Nanobody variants against a Streblomastix strix adaptin-like protein

The target was the clathrin/coatomer adaptor adaptin-like N-terminal domain-containing protein from Streblomastix strix.

Target sequence: MTEYDGITKIYELFKRKLDKYIVNKATLCLGQLFKAREINDSEMRKDIIKHLKTLINDEDEWIKIDSILRLYDLAQNEVNKAEIEKDGFVIPT

Starting nanobody, numbered sequentially along the chain: QLQLVESGGGLVQAGGSMRLSCAASRNIAMFELGWHRQAPGKQRELVAKILGSLAAYADSVKGRFTISRDNTKNTVYLQMNSLKVEDTAVYYCAAVDLFTSEEYWGQGTQVTVSS

Folding the sequences together gives this model.
Amino acid sequence: MTEYDGITKIYELFKRKLDKYIVNKATLCLGQLFKAREINDSEMRKDIIKHLKTLINDEDEWIKIDSILRLYDLAQNEVNKAEIEKDGFVIPT
Amino acid sequence: QLQLVESGGGLVQAGGSMRLSCAASRNIAMFELGWHRQAPGKQRELVAKILGSLAAYADSVKGRFTISRDNTKNTVYLQMNSLKVEDTAVYYCAAVDLFTSEEYWGQGTQVTVSS
Repeated sequence: MTEYDGITKIYELFKRKLDKYIVNKATLCLGQLFKAREINDSEMRKDIIKHLKTLINDEDEWIKIDSILRLYDLAQNEVNKAEIEKDGFVIPT
Repeated sequence: QLQLVESGGGLVQAGGSMRLSCAASRNIAMFELGWHRQAPGKQRELVAKILGSLAAYADSVKGRFTISRDNTKNTVYLQMNSLKVEDTAVYYCAAVDLFTSEEYWGQGTQVTVSS
């Protein structure tokens, strides 16, 4: 199984919106797989970054911290960073 | 480069308390910090992490351990209360640079909890 196939399957799980746990885990997994690399698919980039932004306010402290870390990782890439910074968003410290 | 040096470990009786310190070689404000431990014959496990004012704990230590940090002293702490024999491990301080994702580790400090 190629990395591309794994990313596609995880993103399919995200898009199904079956339950919060699955969506959150898919989002965090995709963030970890990309790390500082550009999310080339623009729809995926928007979806994942939007969901990460919601997770920074999650009830679970592990999810909050992990989502903030994923946003810092992604922001090392200029295309991801531009998506993150839309509407003046600032990653929390 | 960031250097981390743990201190404060040693021998303690079950039910006792101990505070670990981790001194960083430079400012830690833009780092995620954490404590890990490795018991004999086991894999290293995450104990606690802190980012800004957010702290998270492994289930096995919730309510007994508290992670904190003092950015003015470049130090992170682990307060360990109600210690159990199963808390016996080498404890490692770790840091993740928020801007580069670089991971830094201390050399570890031994904590031994006697029954």

All structures and binding outcomes here were computed, and none was measured.

The first trial made two CDR3 replacements, L98G/T100Y. By the model's reckoning, the variant was a far weaker binder than the start. Binder Leu98 had packed against target Tyr72, while Thr100 only grazed target Gln76. The variant could not be placed reliably. Glycine may have removed packing and loosened the loop, but its effect was not isolated.

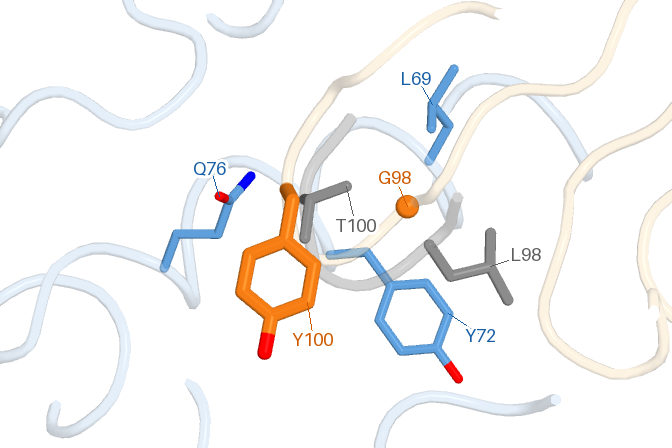
L98G/T100Y near target Leu69, Tyr72 and Gln76, with old side chains gray, new ones orange and target residues blue. In every panel, a dashed line is a polar contact in that particular model; a bond that most other predictions lack is treated as absent in the text.

Taken alone, G52Y in CDR2 was predicted to bind far less tightly than the start. Gly52 had just brushed target Thr93, and with tyrosine no dependable complex emerged. The ring may have lacked room in this background.

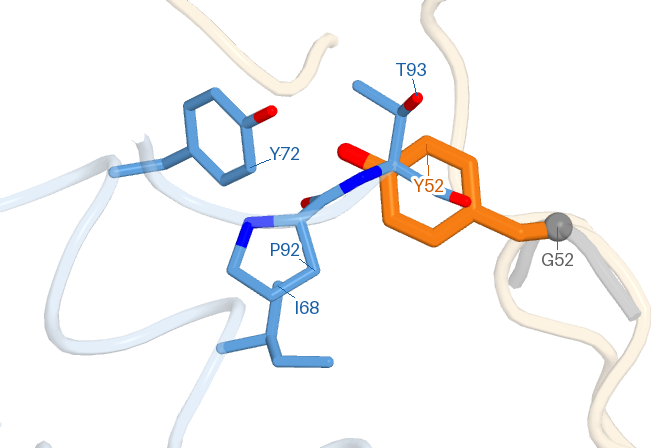
G52Y laid onto the earlier pose, near target Ile68, Tyr72, Pro92 and Thr93.

M30G/Y57T gave a computed gain in affinity and became the running best. In CDR1, Met30 had rested on target Thr93, whereas glycine made no lasting contact. In CDR2, position 57 lost its backbone hydrogen bond to target Trp62. These lost contacts did not explain the gain.

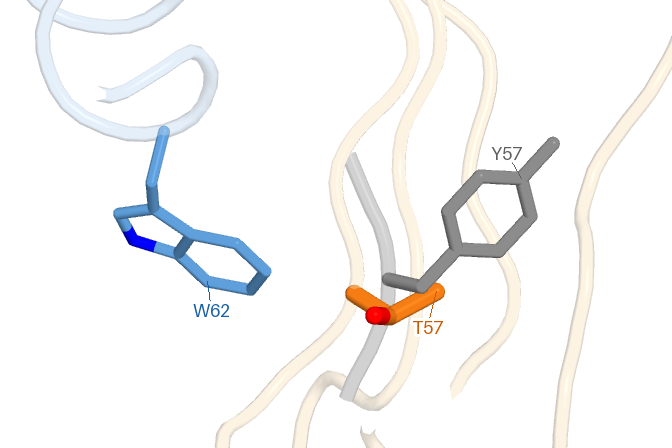
Y57T beside target Trp62.

For A55G/T100Q, the predicted advantage went to the running best by a wide margin. Position 55 in CDR2 still skimmed target Glu61 and Ile65, position 100 still skimmed target Gln76, and binder Leu54 gained packing on Glu61. The contacts offered no reason for the loss, though either replacement might have altered its loop's preferred shape.

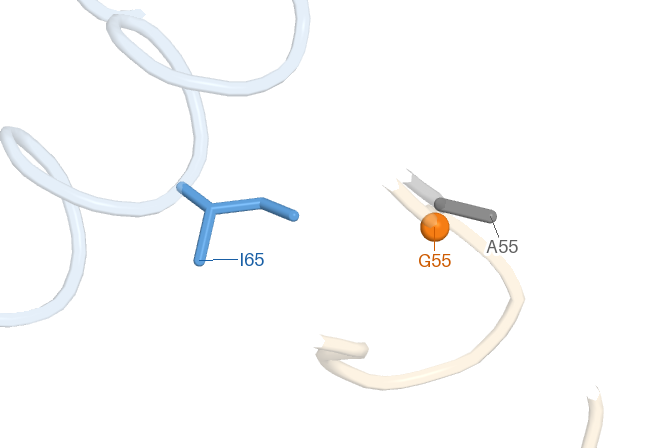
A55G beside target Ile65.

G52Y, now on the M30G/Y57T background, was predicted to roughly preserve affinity and was not kept. Gly52 had no stable contact here, while tyrosine hydrogen-bonded to target Tyr72 and packed against target Thr93. Removing binder Met30, which had also touched Thr93, may have made room, although position 57 differed too.

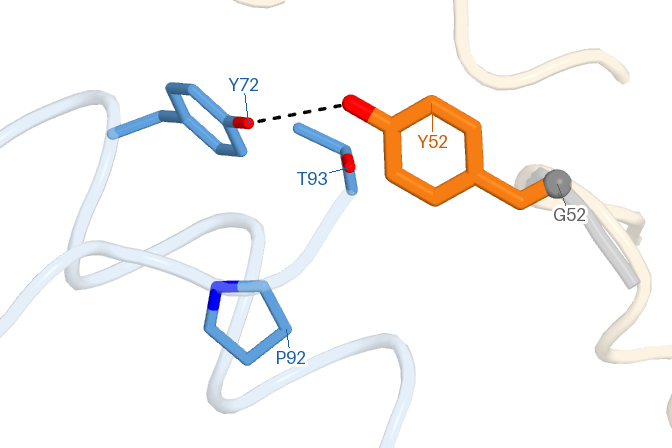
G52Y with target Tyr72, Pro92 and Thr93.

The model judged T100Y a far weaker binder than the running best. Both side chains made only glancing contact with target Gln76, leaving the loss unexplained. Threonine, being small and beta-branched, may have supported a CDR3 shape that tyrosine did not.

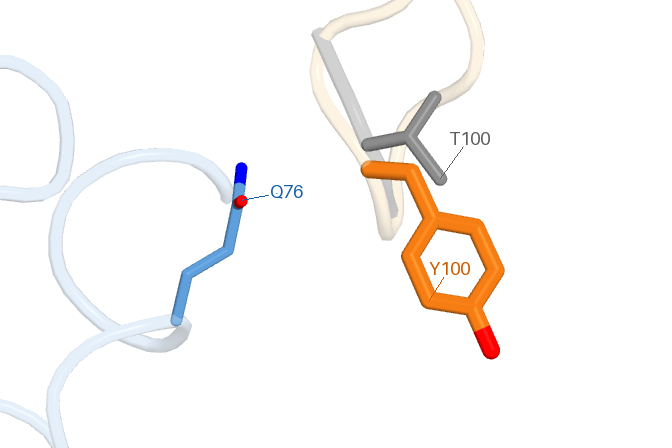
T100Y beside target Gln76.

T57Y/F99R was expected to bind about as tightly as the running best and was set aside. Tyr57 restored the backbone hydrogen bond to target Trp62. In CDR3, arginine gave up Phe99's packing on target Tyr72 and merely brushed target Gln76. A gain and a loss may have cancelled, or both may have mattered little.

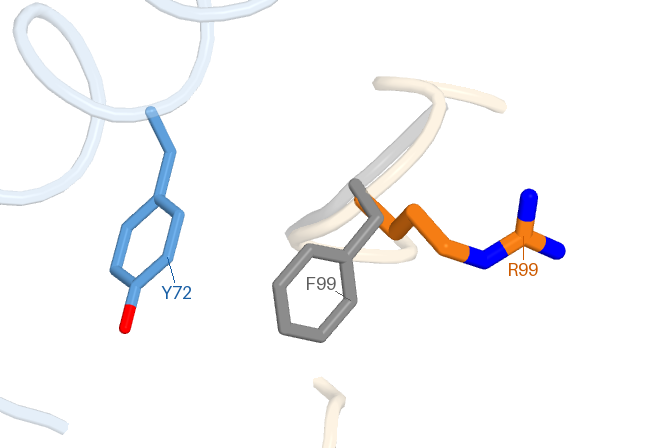
F99R beside target Tyr72.

A29R in CDR1 brought a computed gain in affinity and was carried forward with M30G/Y57T. Neither alanine nor arginine touched the target consistently, so contacts did not account for it. An effect on loop shape or a longer-range attraction to acidic target residues was possible.

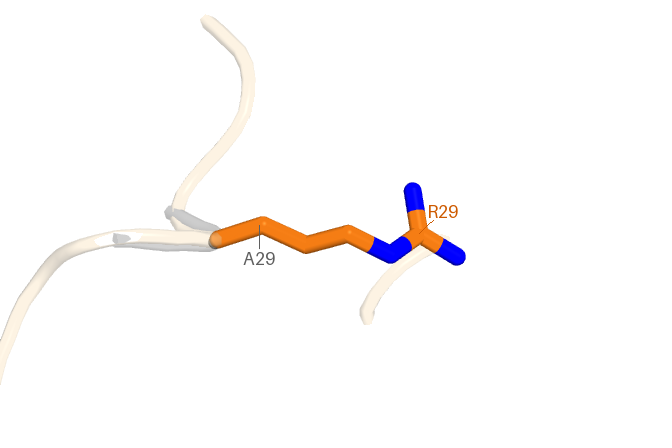
A29R, with no target residue close enough to be drawn.

With L98F, predicted binding strongly favored the running best. Leu98 had lain against target Tyr72, and the variant had no trustworthy placement. Together with the earlier glycine-containing variant, this suggested a site suited to leucine's size and shape, where hydrophobicity alone was insufficient.

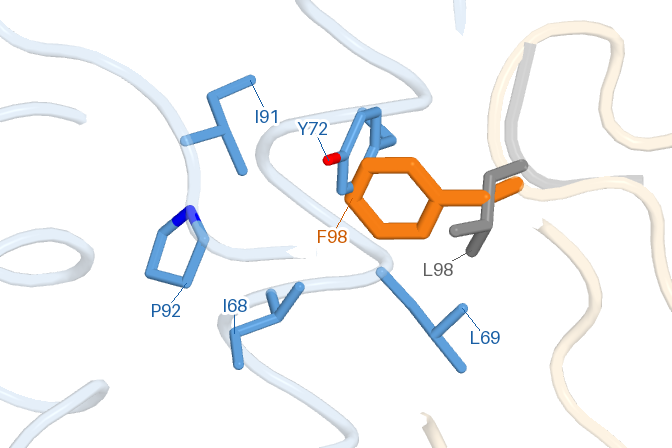
L98F laid onto the earlier pose, near target Ile68, Leu69, Tyr72, Ile91 and Pro92.

K49F in CDR2 was predicted to reduce affinity sharply from that of the running best. Lys49 had packed on target Trp62 and Ile65 while forming a salt bridge with target Asp66. No reliable complex was obtained, plausibly because a rigid, neutral ring could supply neither lysine's flexible reach nor its charge.

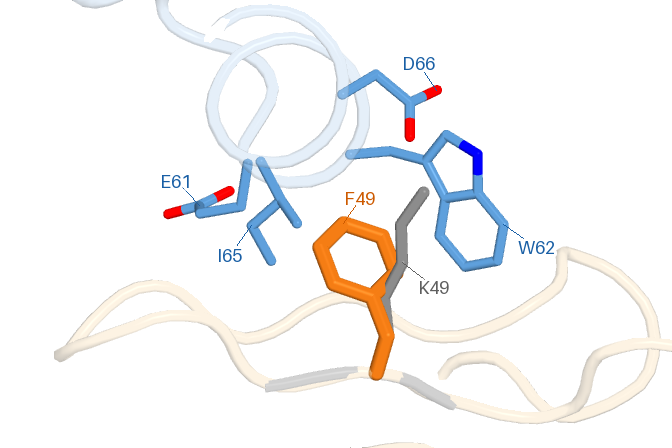
K49F laid onto the earlier pose, near target Glu61, Trp62, Ile65 and Asp66.

As modelled, L51W/S101H was a far weaker binder than the running best. Leu51 in CDR2 had sat against target Ile65 and Ile68, and Ser101 in CDR3 had hydrogen-bonded to target Asp73 and Gln76. The variant's placement was uncertain. Either larger side chain could have crowded its site, and the trial did not distinguish them.

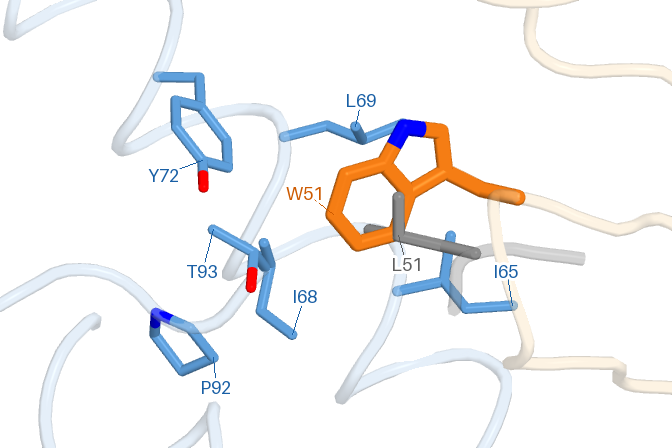
L51W among target Ile65, Ile68, Leu69 and Tyr72.

On its own, E32A in CDR1 was expected to bind more tightly than the running best, and it joined the retained replacements. Alanine kept the packing on target Leu69, and binder Lys49 gained a hydrogen bond to the backbone of target Trp62. A methyl group probably suited this hydrophobic spot better than a carboxylate, which is costly to withdraw from water.

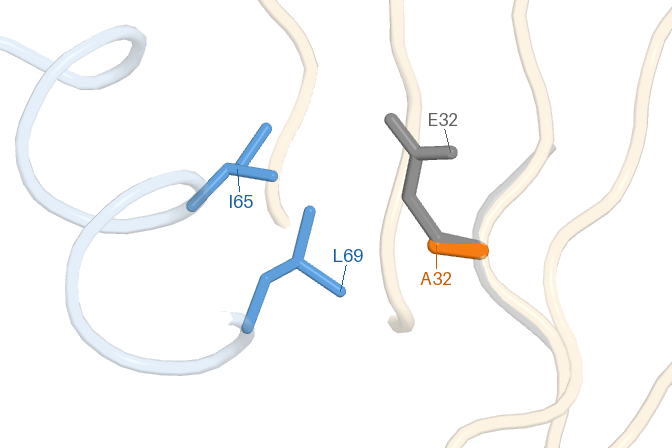
E32A beside target Ile65 and Leu69.

I50V/S101D showed a large computed loss in affinity against the new running best. Position 50 in CDR2 grazed target Ile65 either way. Asp101 formed a salt bridge with target Lys35, but lost serine's hydrogen bonds to target Asp73 and Gln76 and put a negative charge near Asp73. That exchange seemed the likelier cause, though I50V was not tested separately.

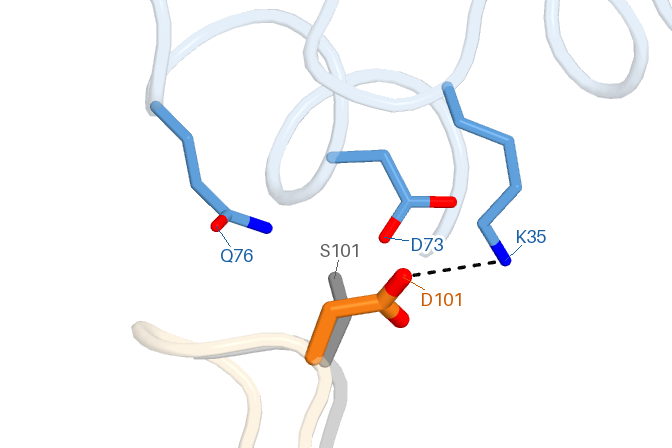
S101D with target Lys35, Asp73 and Gln76.

Between K49L and the running best, the predicted advantage lay with the running best. Leucine still packed on target Trp62 and Ile65, but lost the salt bridge to Asp66 and the hydrogen bond to Trp62's backbone. Binder Ala32 and Ala58 also lost their packing on target Leu69 and Trp62, respectively, while binder Thr57 gained a backbone hydrogen bond to Trp62. Hydrophobic contact apparently replaced only part of lysine's role.

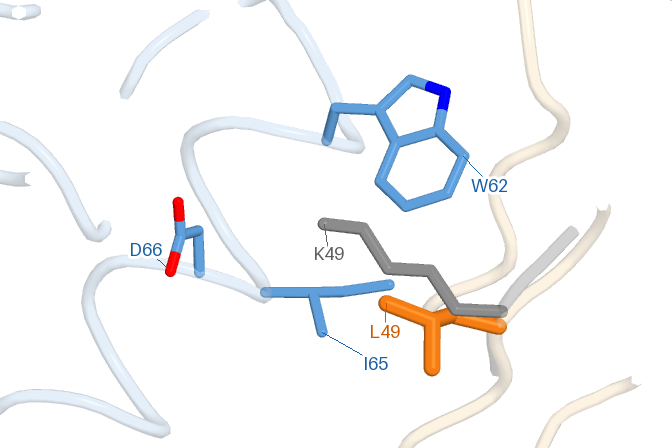
K49L with target Trp62, Ile65 and Asp66.

L54D/A58N in CDR2 was predicted to reduce affinity greatly relative to the running best. Leu54 had packed against target Lys64 and Ile65, and Ala58 against target Trp62. The model could not position the variant with confidence. Both replacements put polar groups at packing sites, so either might have been responsible.

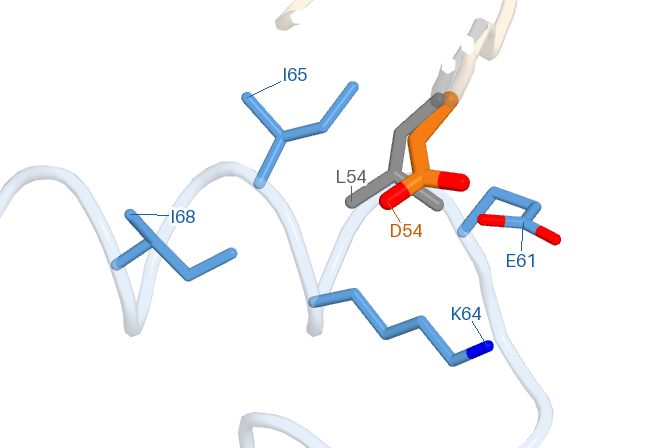
L54D laid onto the earlier pose, near target Glu61, Lys64, Ile65 and Ile68.

By the model's estimate, A32G/K49V was a far weaker binder than the running best. Gly32 lost contact with target Leu69. Val49 kept the packing on target Trp62 and Ile65 but neither of lysine's polar interactions, and binder Ala58 no longer packed on Trp62. The loss exceeded that of K49L, perhaps through valine's shorter reach, the missing methyl at position 32, or both.

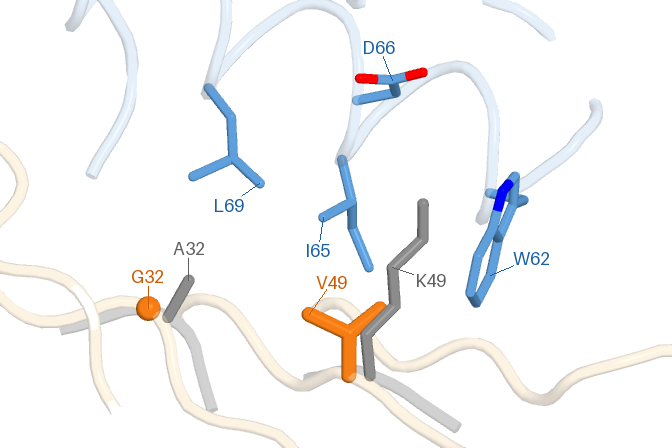
A32G/K49V with target Trp62, Ile65, Asp66 and Leu69.

Taken alone, F99Y was expected to bind about as tightly as the running best and was not adopted. Both rings packed against target Tyr72, and the added hydroxyl appeared to contribute little.

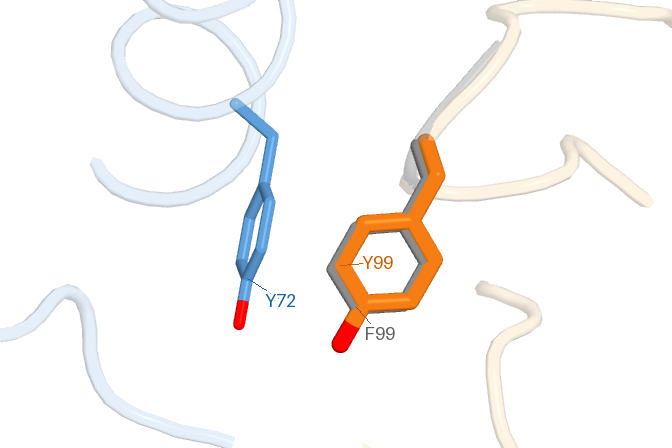
F99Y beside target Tyr72.

The best design overall carried A29R/M30G/E32A/Y57T. It was predicted to bind far better than the start, and its interface was modelled with confidence.

Final sequence: QLQLVESGGGLVQAGGSMRLSCAASRNIRGFALGWHRQAPGKQRELVAKILGSLAATADSVKGRFTISRDNTKNTVYLQMNSLKVEDTAVYYCAAVDLFTSEEYWGQGTQVTVSS

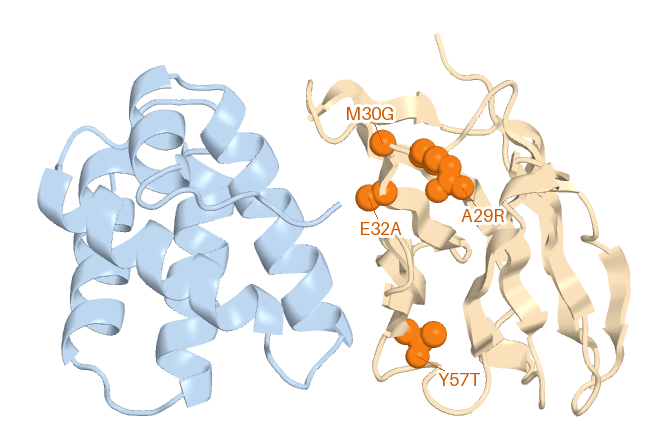
The final complex, with the target pale blue, the binder pale orange and side chains that differ from the start as orange spheres.

The predictions favored a binder that covered the target's helical surface from Glu61 to Gln76 with closely fitted nonpolar side chains. Binder Leu46, Ala56 and Ala58 met target Trp62, binder Leu51 and Leu54 met target Ile65, and binder Leu98 and Phe99 met target Tyr72. Leu46 and Ala56 were never varied, and tyrosine served about equally at position 99. Against target Leu69, alanine was preferred to glutamate at binder position 32. The favored polar partners were lysine at 49, combining packing with a salt bridge to target Asp66, and a small, neutral serine at 101 for target Asp73 and Gln76. Arg29, Thr100 and the Gly30/Thr57 pair were also favored in the binder despite little direct contact.

The predictions argued against hydrophobic substitutes for Lys49, phenylalanine at 98, tyrosine at 100 and, in the starting background, tyrosine at 52. Paired replacements gave less certain warnings against glycine at 32, 55 or 98, extra bulk at 51 or 101, polar groups at 54 or 58, and a negative charge beside target Asp73.